The target is a cupin domain-containing protein from Actinomycetes.

Target sequence: MTSEHELGDETAQEALEGVVGLVDVGEGLLRDARNQPARRAARTIMASTVMRSTLIALLDGAEMNEHASPPAATLQVVTGHVQLVVGGEQHDLRAGELVRIPPQRHGVRALADAVVLLTVALH

Starting minibinder sequence: MTLIEQVEEFLKRLRPIEVNYDSKKKVYYWEGYLELEDENGKARYYFVKVIFESEDFSKPKEIYIKRLQ

A model of the two together, with the target as the first chain:
Amino acid sequence: MTSEHELGDETAQEALEGVVGLVDVGEGLLRDARNQPARRAARTIMASTVMRSTLIALLDGAEMNEHASPPAATLQVVTGHVQLVVGGEQHDLRAGELVRIPPQRHGVRALADAVVLLTVALH
Amino acid sequence: MTLIEQVEEFLKRLRPIEVNYDSKKKVYYWEGYLELEDENGKARYYFVKVIFESEDFSKPKEIYIKRLQ
């Protein structure tokens, strides 16, 4: 069925030991995003049965949209500037700002190269 | 459950915004850190990368797992 492989030393050197350098990881994701059609790249930095945090880099003008409504979620801007759209209303967010995303359809658009942290509760 | 089975269960709840596309290899992939149970039932952290056959992200082609610590 599915093949299992062991990752190399480069990944081991970057393994997270409980502390995540969001800016440094985000810079790497911004580089990755330049080589992706959606002009965004993601890495889940924590996932368990009760919560998940995903770091997402978006190049200027890139978007991400979710139809499914998580039970509770926050969006934090680590670097840059984004616009959150919920229920037809737009909310500008800049580095250092955090907002709760209500359990509704929402979208995020980068107004400059940006890195955001999306955290969701799964129950 | 085995580590692979735990990853496959996680993939059933994967959100499309979490998935990347590698333009050089022309494949969709997901990567991240998962808290999974080892063979003794103890929660441990793993770095996991999943390569998909298609846009059906519930069906992995390759799963790479690295135990942290």

All structures and outcomes here are computational predictions about the binding interface, not measurements.

## Candidate 1: F47Y+K66S

In the starting design, the first baseline, binder strand residues F47 and K66 both rest against target L7. How does F47Y+K66S affect the predicted favourability of binding?

Result: It falls sharply, and the baseline stays. The variant cannot be placed reliably on the target, so its contacts are unknown. A more polar ring and a much shorter side chain may cover the leucine poorly, but neither swap can be blamed alone.

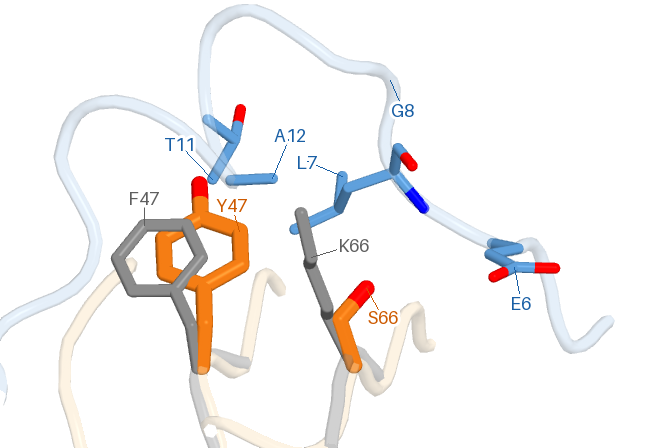
F47Y+K66S laid onto the baseline's pose near target E6, L7 and T11, with old side chains gray, new ones orange and target residues blue. Throughout, dashed lines are the polar contacts of just the one model drawn; the text goes by what most predictions agree on, which may be fewer bonds.

## Candidate 2: R15Q

Binder loop residue R15 forms a salt bridge with target E66 but lies near the like charge of target R52. Is the binder predicted to bind better with R15Q?

Result: No, worse. Q15 only grazes target R52 and A68. Binder E18 gains a hydrogen bond to target T44, while binder I17 and E35 lose their packing on target E66 and S48, respectively. The salt bridge seems to be worth more than relief from the repulsion.

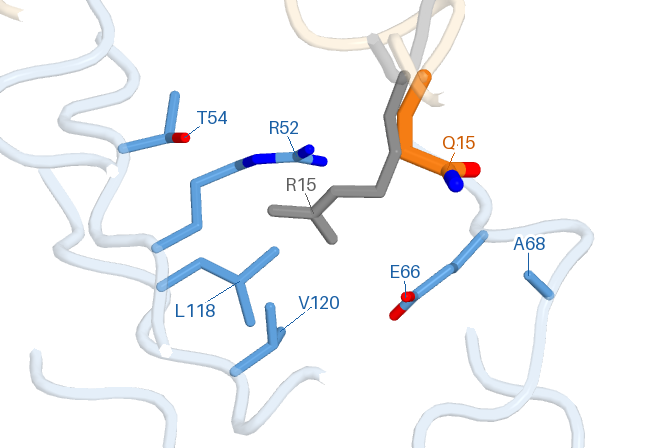
R15Q beside target R52, E66 and A68.

## Candidate 3: E31Q

E31, on the binder's second strand, lies against target R43, forms a salt bridge with it and pairs backbones with target T44. Would the E31Q variant be expected to outcompete the baseline?

Result: No, it would plausibly lose. Q31 keeps only the backbone bond. Binder E18 gains a hydrogen bond to target T44, and binder E35 leaves target S48. Glutamine is about the size of glutamate, so the missing charge opposite the arginine is the likely cause.

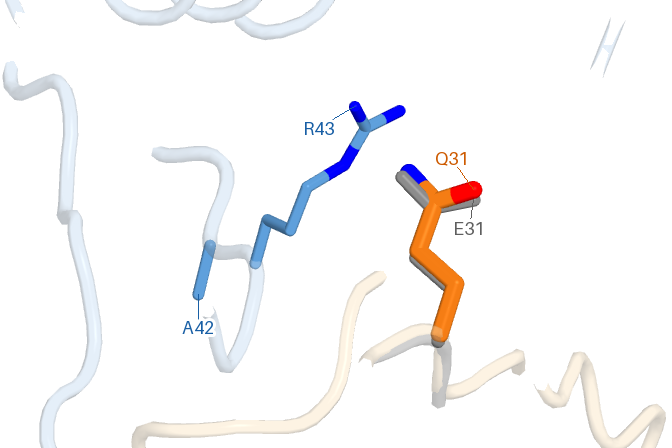
E31Q beside target A42 and R43.

## Candidate 4: R15E+I17E

Binder R15 pairs with target E66, and I17, in the same binder loop, nestles against target M64 and E66. If R15E+I17E is introduced, what happens to predicted binding?

Result: It decreases. E15 merely brushes target R52 and H67, while the new E17 still touches target M64 and hydrogen-bonds to the backbone of target N65. Gains elsewhere, including binder F10 against target A47, do not compensate. Losing the salt bridge and adding acids near target E66 probably both hurt.

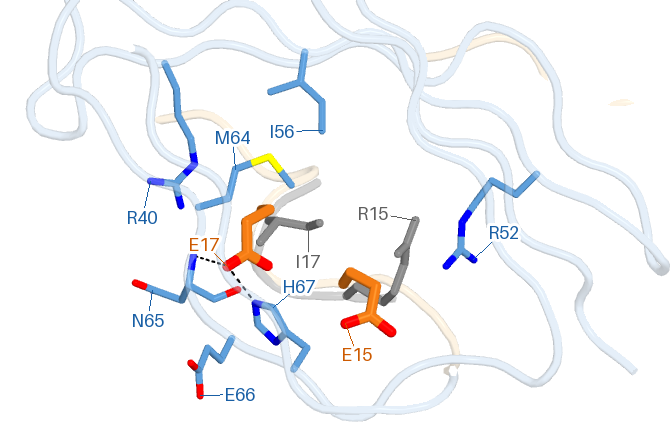
R15E+I17E among target R52, M64, N65, E66 and H67.

## Candidate 5: Y64I

Y64, on the binder's fourth strand, leans on target H5 and L7. Is modelled binding lost with Y64I?

Result: No, it is roughly preserved, though a tie leaves the baseline in place. I64 makes no consistent contact with the target, which suggests that the tyrosine's packing contributes little.

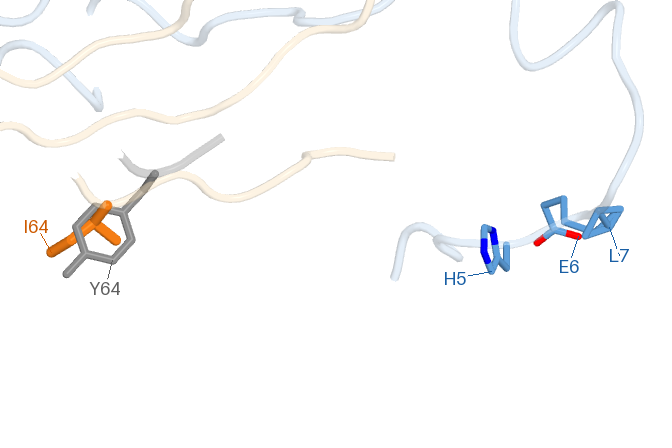
Y64I near target H5, E6 and L7.

## Candidate 6: E31Q+Y33I

Binder E31 forms a salt bridge with target R43. Along the same strand, Y33 contacts target A15 and I45 and pairs backbones with target T44 and A47. How does E31Q+Y33I affect the computed favourability of binding?

Result: It goes down. Q31 touches target R43 without a salt bridge, and I33 retains only its backbone bond to target T44. Among other changes, binder F47 reaches target R43 and binder I17 leaves target E66. E31Q is already unfavourable alone, so the cost of losing the ring is uncertain.

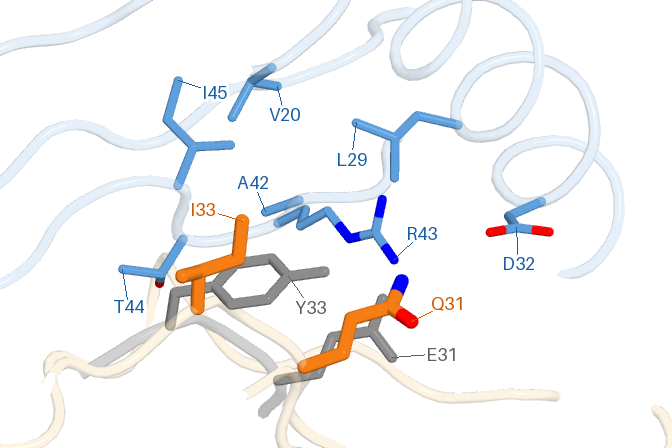
E31Q+Y33I opposite target R43, T44 and I45.

## Candidate 7: Y21D+I63H

Y21, on the binder's first strand, sits against target P37 and hydrogen-bonds through its backbone to target Q36. I63, on the fourth strand, touches target T2 and pairs backbones with target S3 and H5. Does Y21D+I63H give better predicted binding?

Result: No, far worse. No dependable bound arrangement emerges. Aromatic rings often stack well on proline, which aspartate cannot imitate, but the histidine could also be responsible.

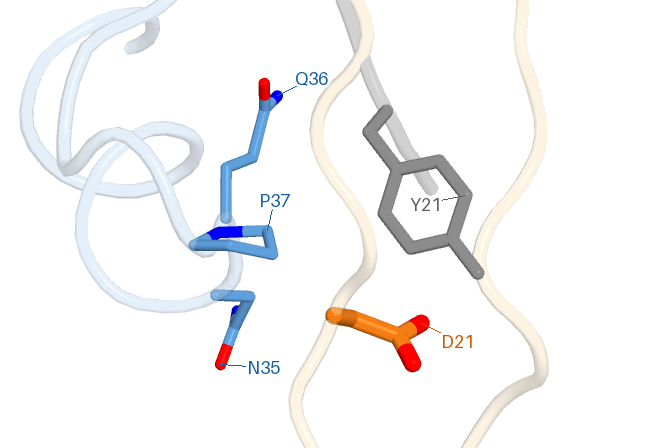
Y21D laid onto the baseline's pose near target N35, Q36 and P37.

## Candidate 8: E18D

Binder loop residue E18 lies along target R52 and forms a salt bridge with it. Would the E18D variant be expected to beat the baseline to the target?

Result: No, it would probably lose. D18 keeps the salt bridge and adds a hydrogen bond to target T54, but no longer packs against the arginine. Binder I17 also loses contact with target M64 and E66. The shorter acid may hold its partner only at the expense of the loop's fit.

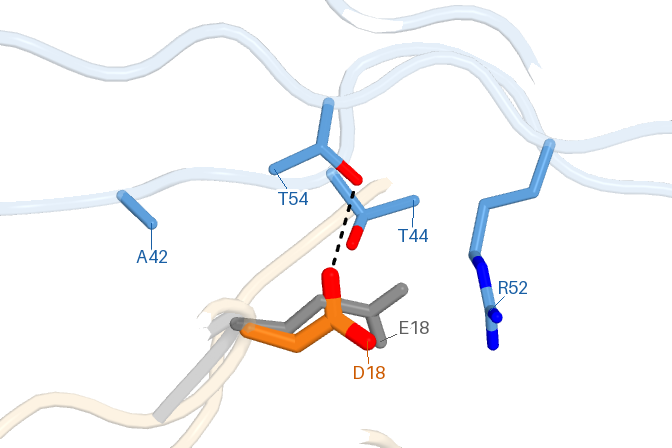
E18D beside target T44, R52 and T54.

## Candidate 9: I17E

Binder I17 sets a branched hydrocarbon side chain against target M64 and E66. Suppose I17E is made alone: what happens to modelled binding?

Result: It decreases. The glutamate still touches target M64, but its charge now sits close to target E66. Binder E18 gains packing and a hydrogen bond at target T54. Repulsion and poorer nonpolar packing probably outweigh those gains.

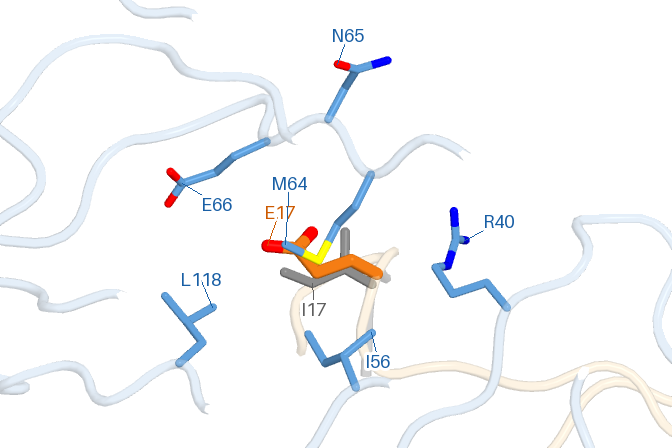
I17E near target I56, M64 and E66.

## Candidate 10: I4Y

I4, in the binder's helix, touches target E4. Is predicted binding lost with I4Y?

Result: No, it holds about level, and the swap is not kept. Y4 maintains that contact and adds a hydrogen bond to the backbone of target H5, while binder R15 is no longer close to target R52. These changes look helpful, so the contacts do not explain the tie.

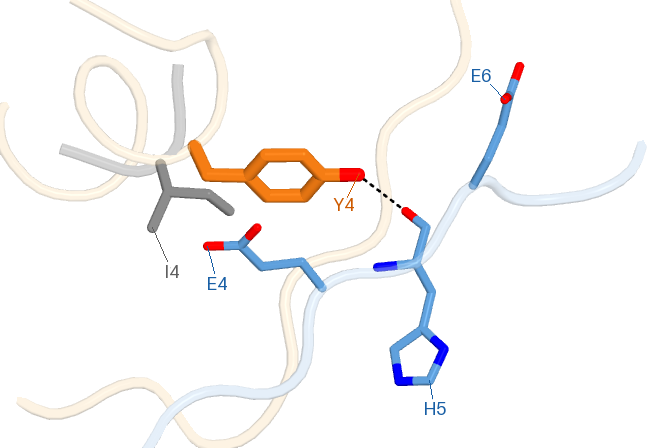
I4Y beside target E4, H5 and E6.

## Candidate 11: Q69K

Q69, the binder's last residue, scarcely reaches target E17. How does Q69K affect the predicted favourability of binding?

Result: It is essentially unaffected, and the baseline stays. K69 settles against target E17, but no salt bridge appears. A chain end may be too mobile and exposed to profit from the opposite charge.

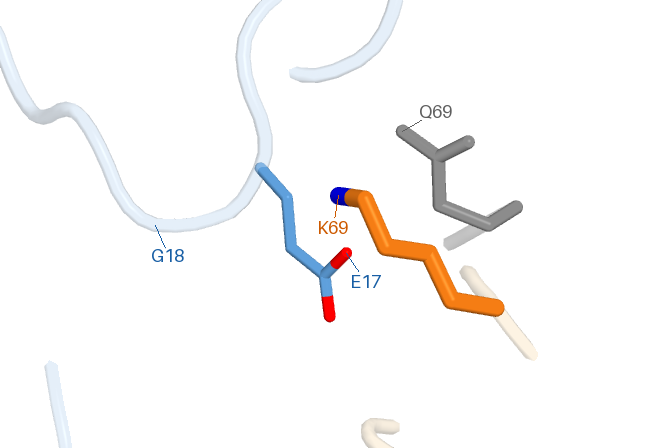
Q69K near target E17 and G18.

## Candidate 12: K61R+L68I

Binder K61, on the fourth strand, skims target M1, T2 and S3, and binder L68, in the tail, skims target L16. Is binding predicted to improve with K61R+L68I?

Result: No, it is about the same, and neither swap is kept. R61 has no lasting contact, I68 meets target E17, and binder E35 leaves target S48. These conservative swaps appear to trade only minor contacts.

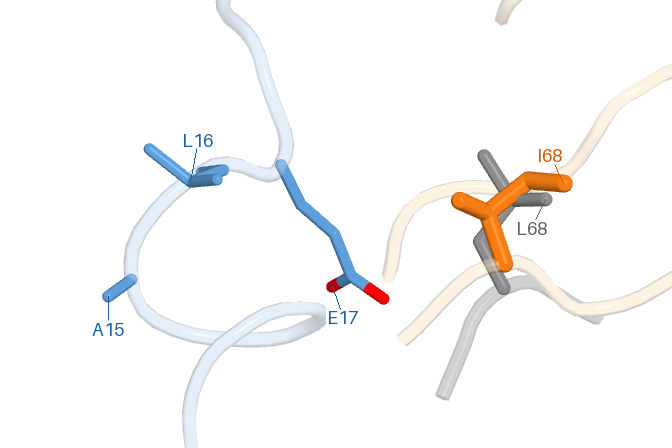
L68I beside target A15, L16 and E17.

## Candidate 13: R13T

R13, in the binder's helix, hydrogen-bonds through its backbone to target R52, and their positive side chains lie close together. Would the R13T variant be expected to outcompete the baseline?

Result: Yes, plausibly it would, and it becomes the baseline. T13 keeps the backbone bond and adds a side-chain hydrogen bond to target R52. Replacing a repelling charge with a small hydroxyl partner probably explains the gain, although the binder also shifts on the target.

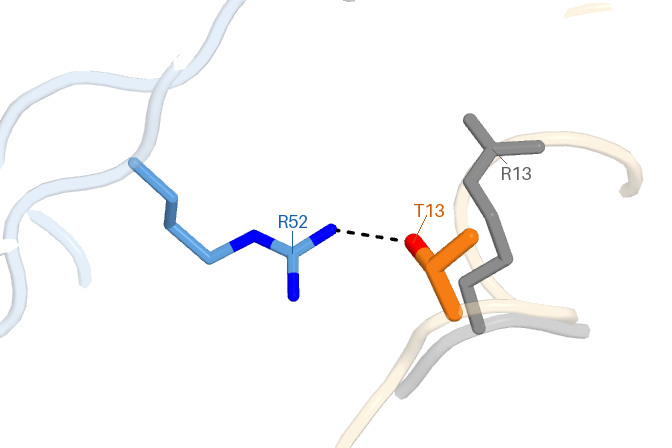
R13T beside target R52.

## Candidate 14: I17S+N20Q

Binder I17 still rests on target M64 and E66. N20, on the binder's first strand, touches target Q36 and hydrogen-bonds to the backbone of target A42. If I17S+N20Q is added to the new baseline, what happens to computed binding?

Result: It decreases greatly, and the binder sits in a different orientation. S17 hydrogen-bonds to target N65 through both backbone and side chain, while Q20 touches target A42 without the former bond. Lost hydrophobic bulk and an overlong amide could each contribute.

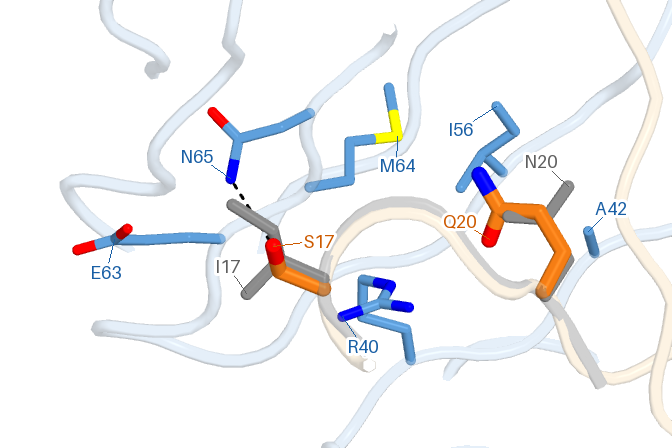
I17S+N20Q near target A42, M64 and N65, with the old binder laid onto the new pose.

## Candidate 15: I4V

In the current baseline, binder helix residue I4 has no stable contact with the target. Is modelled binding lost with I4V?

Result: No, it is about the same, and the baseline stays. The binder shifts, but V4 finds no partner either. Together with I4Y, this suggests that the position matters little to the interface.

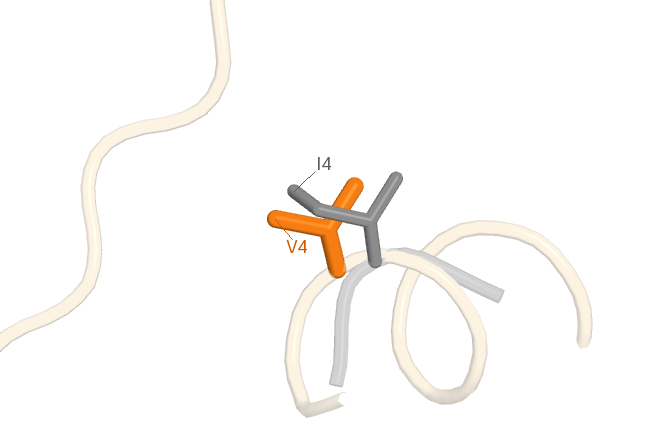
I4V, with no target residue near enough to be drawn.

## Candidate 16: N20F+G32R

Binder N20 contacts target Q36 and bonds to the backbone of target A42, while G32, on the binder's second strand, just reaches target T44. How does N20F+G32R affect the predicted favourability of binding?

Result: It drops steeply, and the variant has no trustworthy placement. Phenylalanine cannot make asparagine's side-chain hydrogen bond, and arginine in place of glycine may crowd the paired strands or disturb the binder's fold. The two effects cannot be separated here.

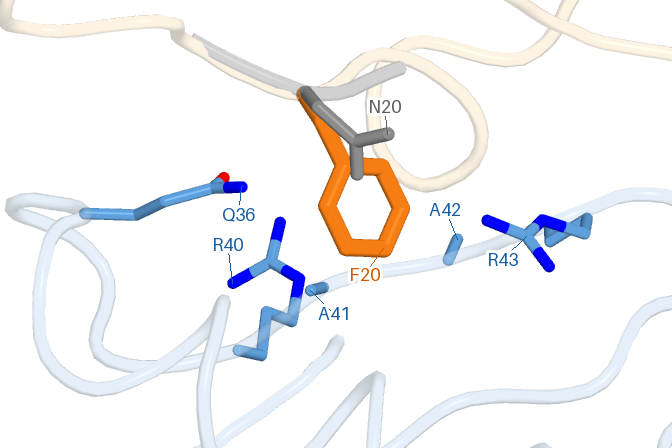
N20F laid onto the baseline's pose near target Q36, A41 and A42.

## Candidate 17: Y45N+R67H

Neither Y45, on the binder's third strand, nor R67, in its tail, keeps in contact with the target. Is the binder predicted to bind better with Y45N+R67H?

Result: Yes, better, and both swaps join R13T in the baseline. N45 and H67 also lack steady contacts, so the interface does not explain the gain. An indirect effect on the binder's shape or charge is possible, and neither swap can claim the credit alone.

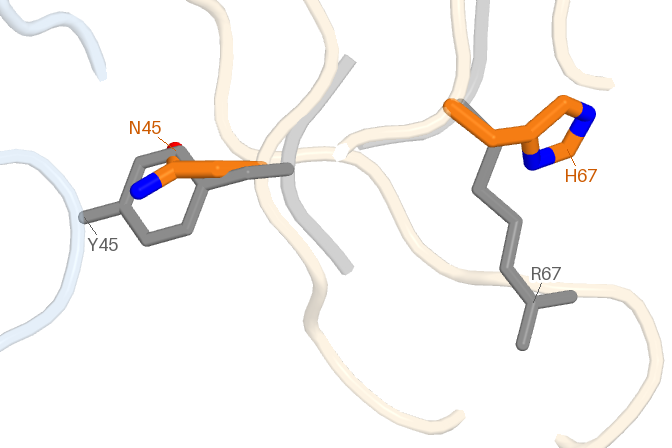
Y45N+R67H, with no target residue close enough to be shown.

## Candidate 18: S23P

Binder loop residue S23 hydrogen-bonds to the backbone of target N35. Would the S23P variant be expected to outcompete the baseline?

Result: Plausibly not; they look evenly matched, and the serine stays. P23 rests against target N35, and binder E18 gains packing on target R52. The new packing may offset the lost hydrogen bond.

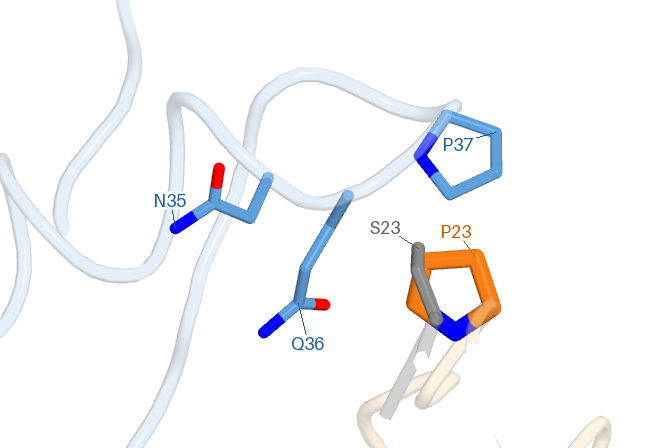
S23P beside target N35, Q36 and P37.

## What this target wants

The best design carries R13T+Y45N+R67H. It is predicted to bind far better than the starting design, and its interface is modelled with confidence.

Final sequence: MTLIEQVEEFLKTLRPIEVNYDSKKKVYYWEGYLELEDENGKARNYFVKVIFESEDFSKPKEIYIKHLQ

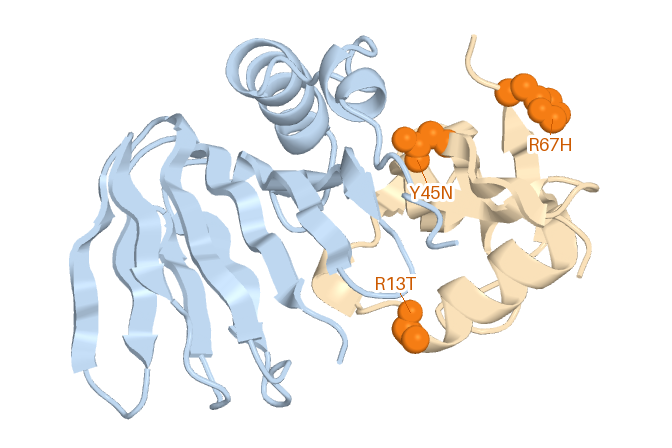
The whole final complex, with the target pale blue, the binder pale orange and the side chains changed by R13T+Y45N+R67H as orange spheres.

The predictions favor a binder whose second strand pairs with the target's backbone, with binder E31, Y33 and E35 bonding to target T44 and A47. Binder position 31 does best with a negative charge facing target R43. The aromatic binder residues W30 and Y33 cover target T44 and I45, with glycine between them, though none of these three is tested alone.

Around target R52, the predictions favor a small, neutral hydrogen-bonding residue at binder position 13 and the full reach of glutamate at 18, with binder F10 supplying packing. Toward target E66 and M64, they favor arginine at binder position 15 and hydrophobic isoleucine at 17. Charge is best judged locally: replacing binder R13, which has no acidic partner on the target, helps, whereas replacing binder R15, which has one, hurts.

Binder N20 and Y21 offer a short amide to the backbone of target A42 and a ring to target P37. Both look worth keeping, although the evidence comes only from paired swaps. Binder positions 4, 23, 61, 64, 68 and 69 tolerate the swaps tried without benefit, and the initial contacts with the target's N-terminal segment are absent from the final interface.

The predictions argue against removing salt bridges, shortening the acid at binder position 18, placing acids near target E66 and giving up nonpolar packing at binder position 17. They also favor keeping binder N45 and H67 together, even though neither makes a steady contact with the target.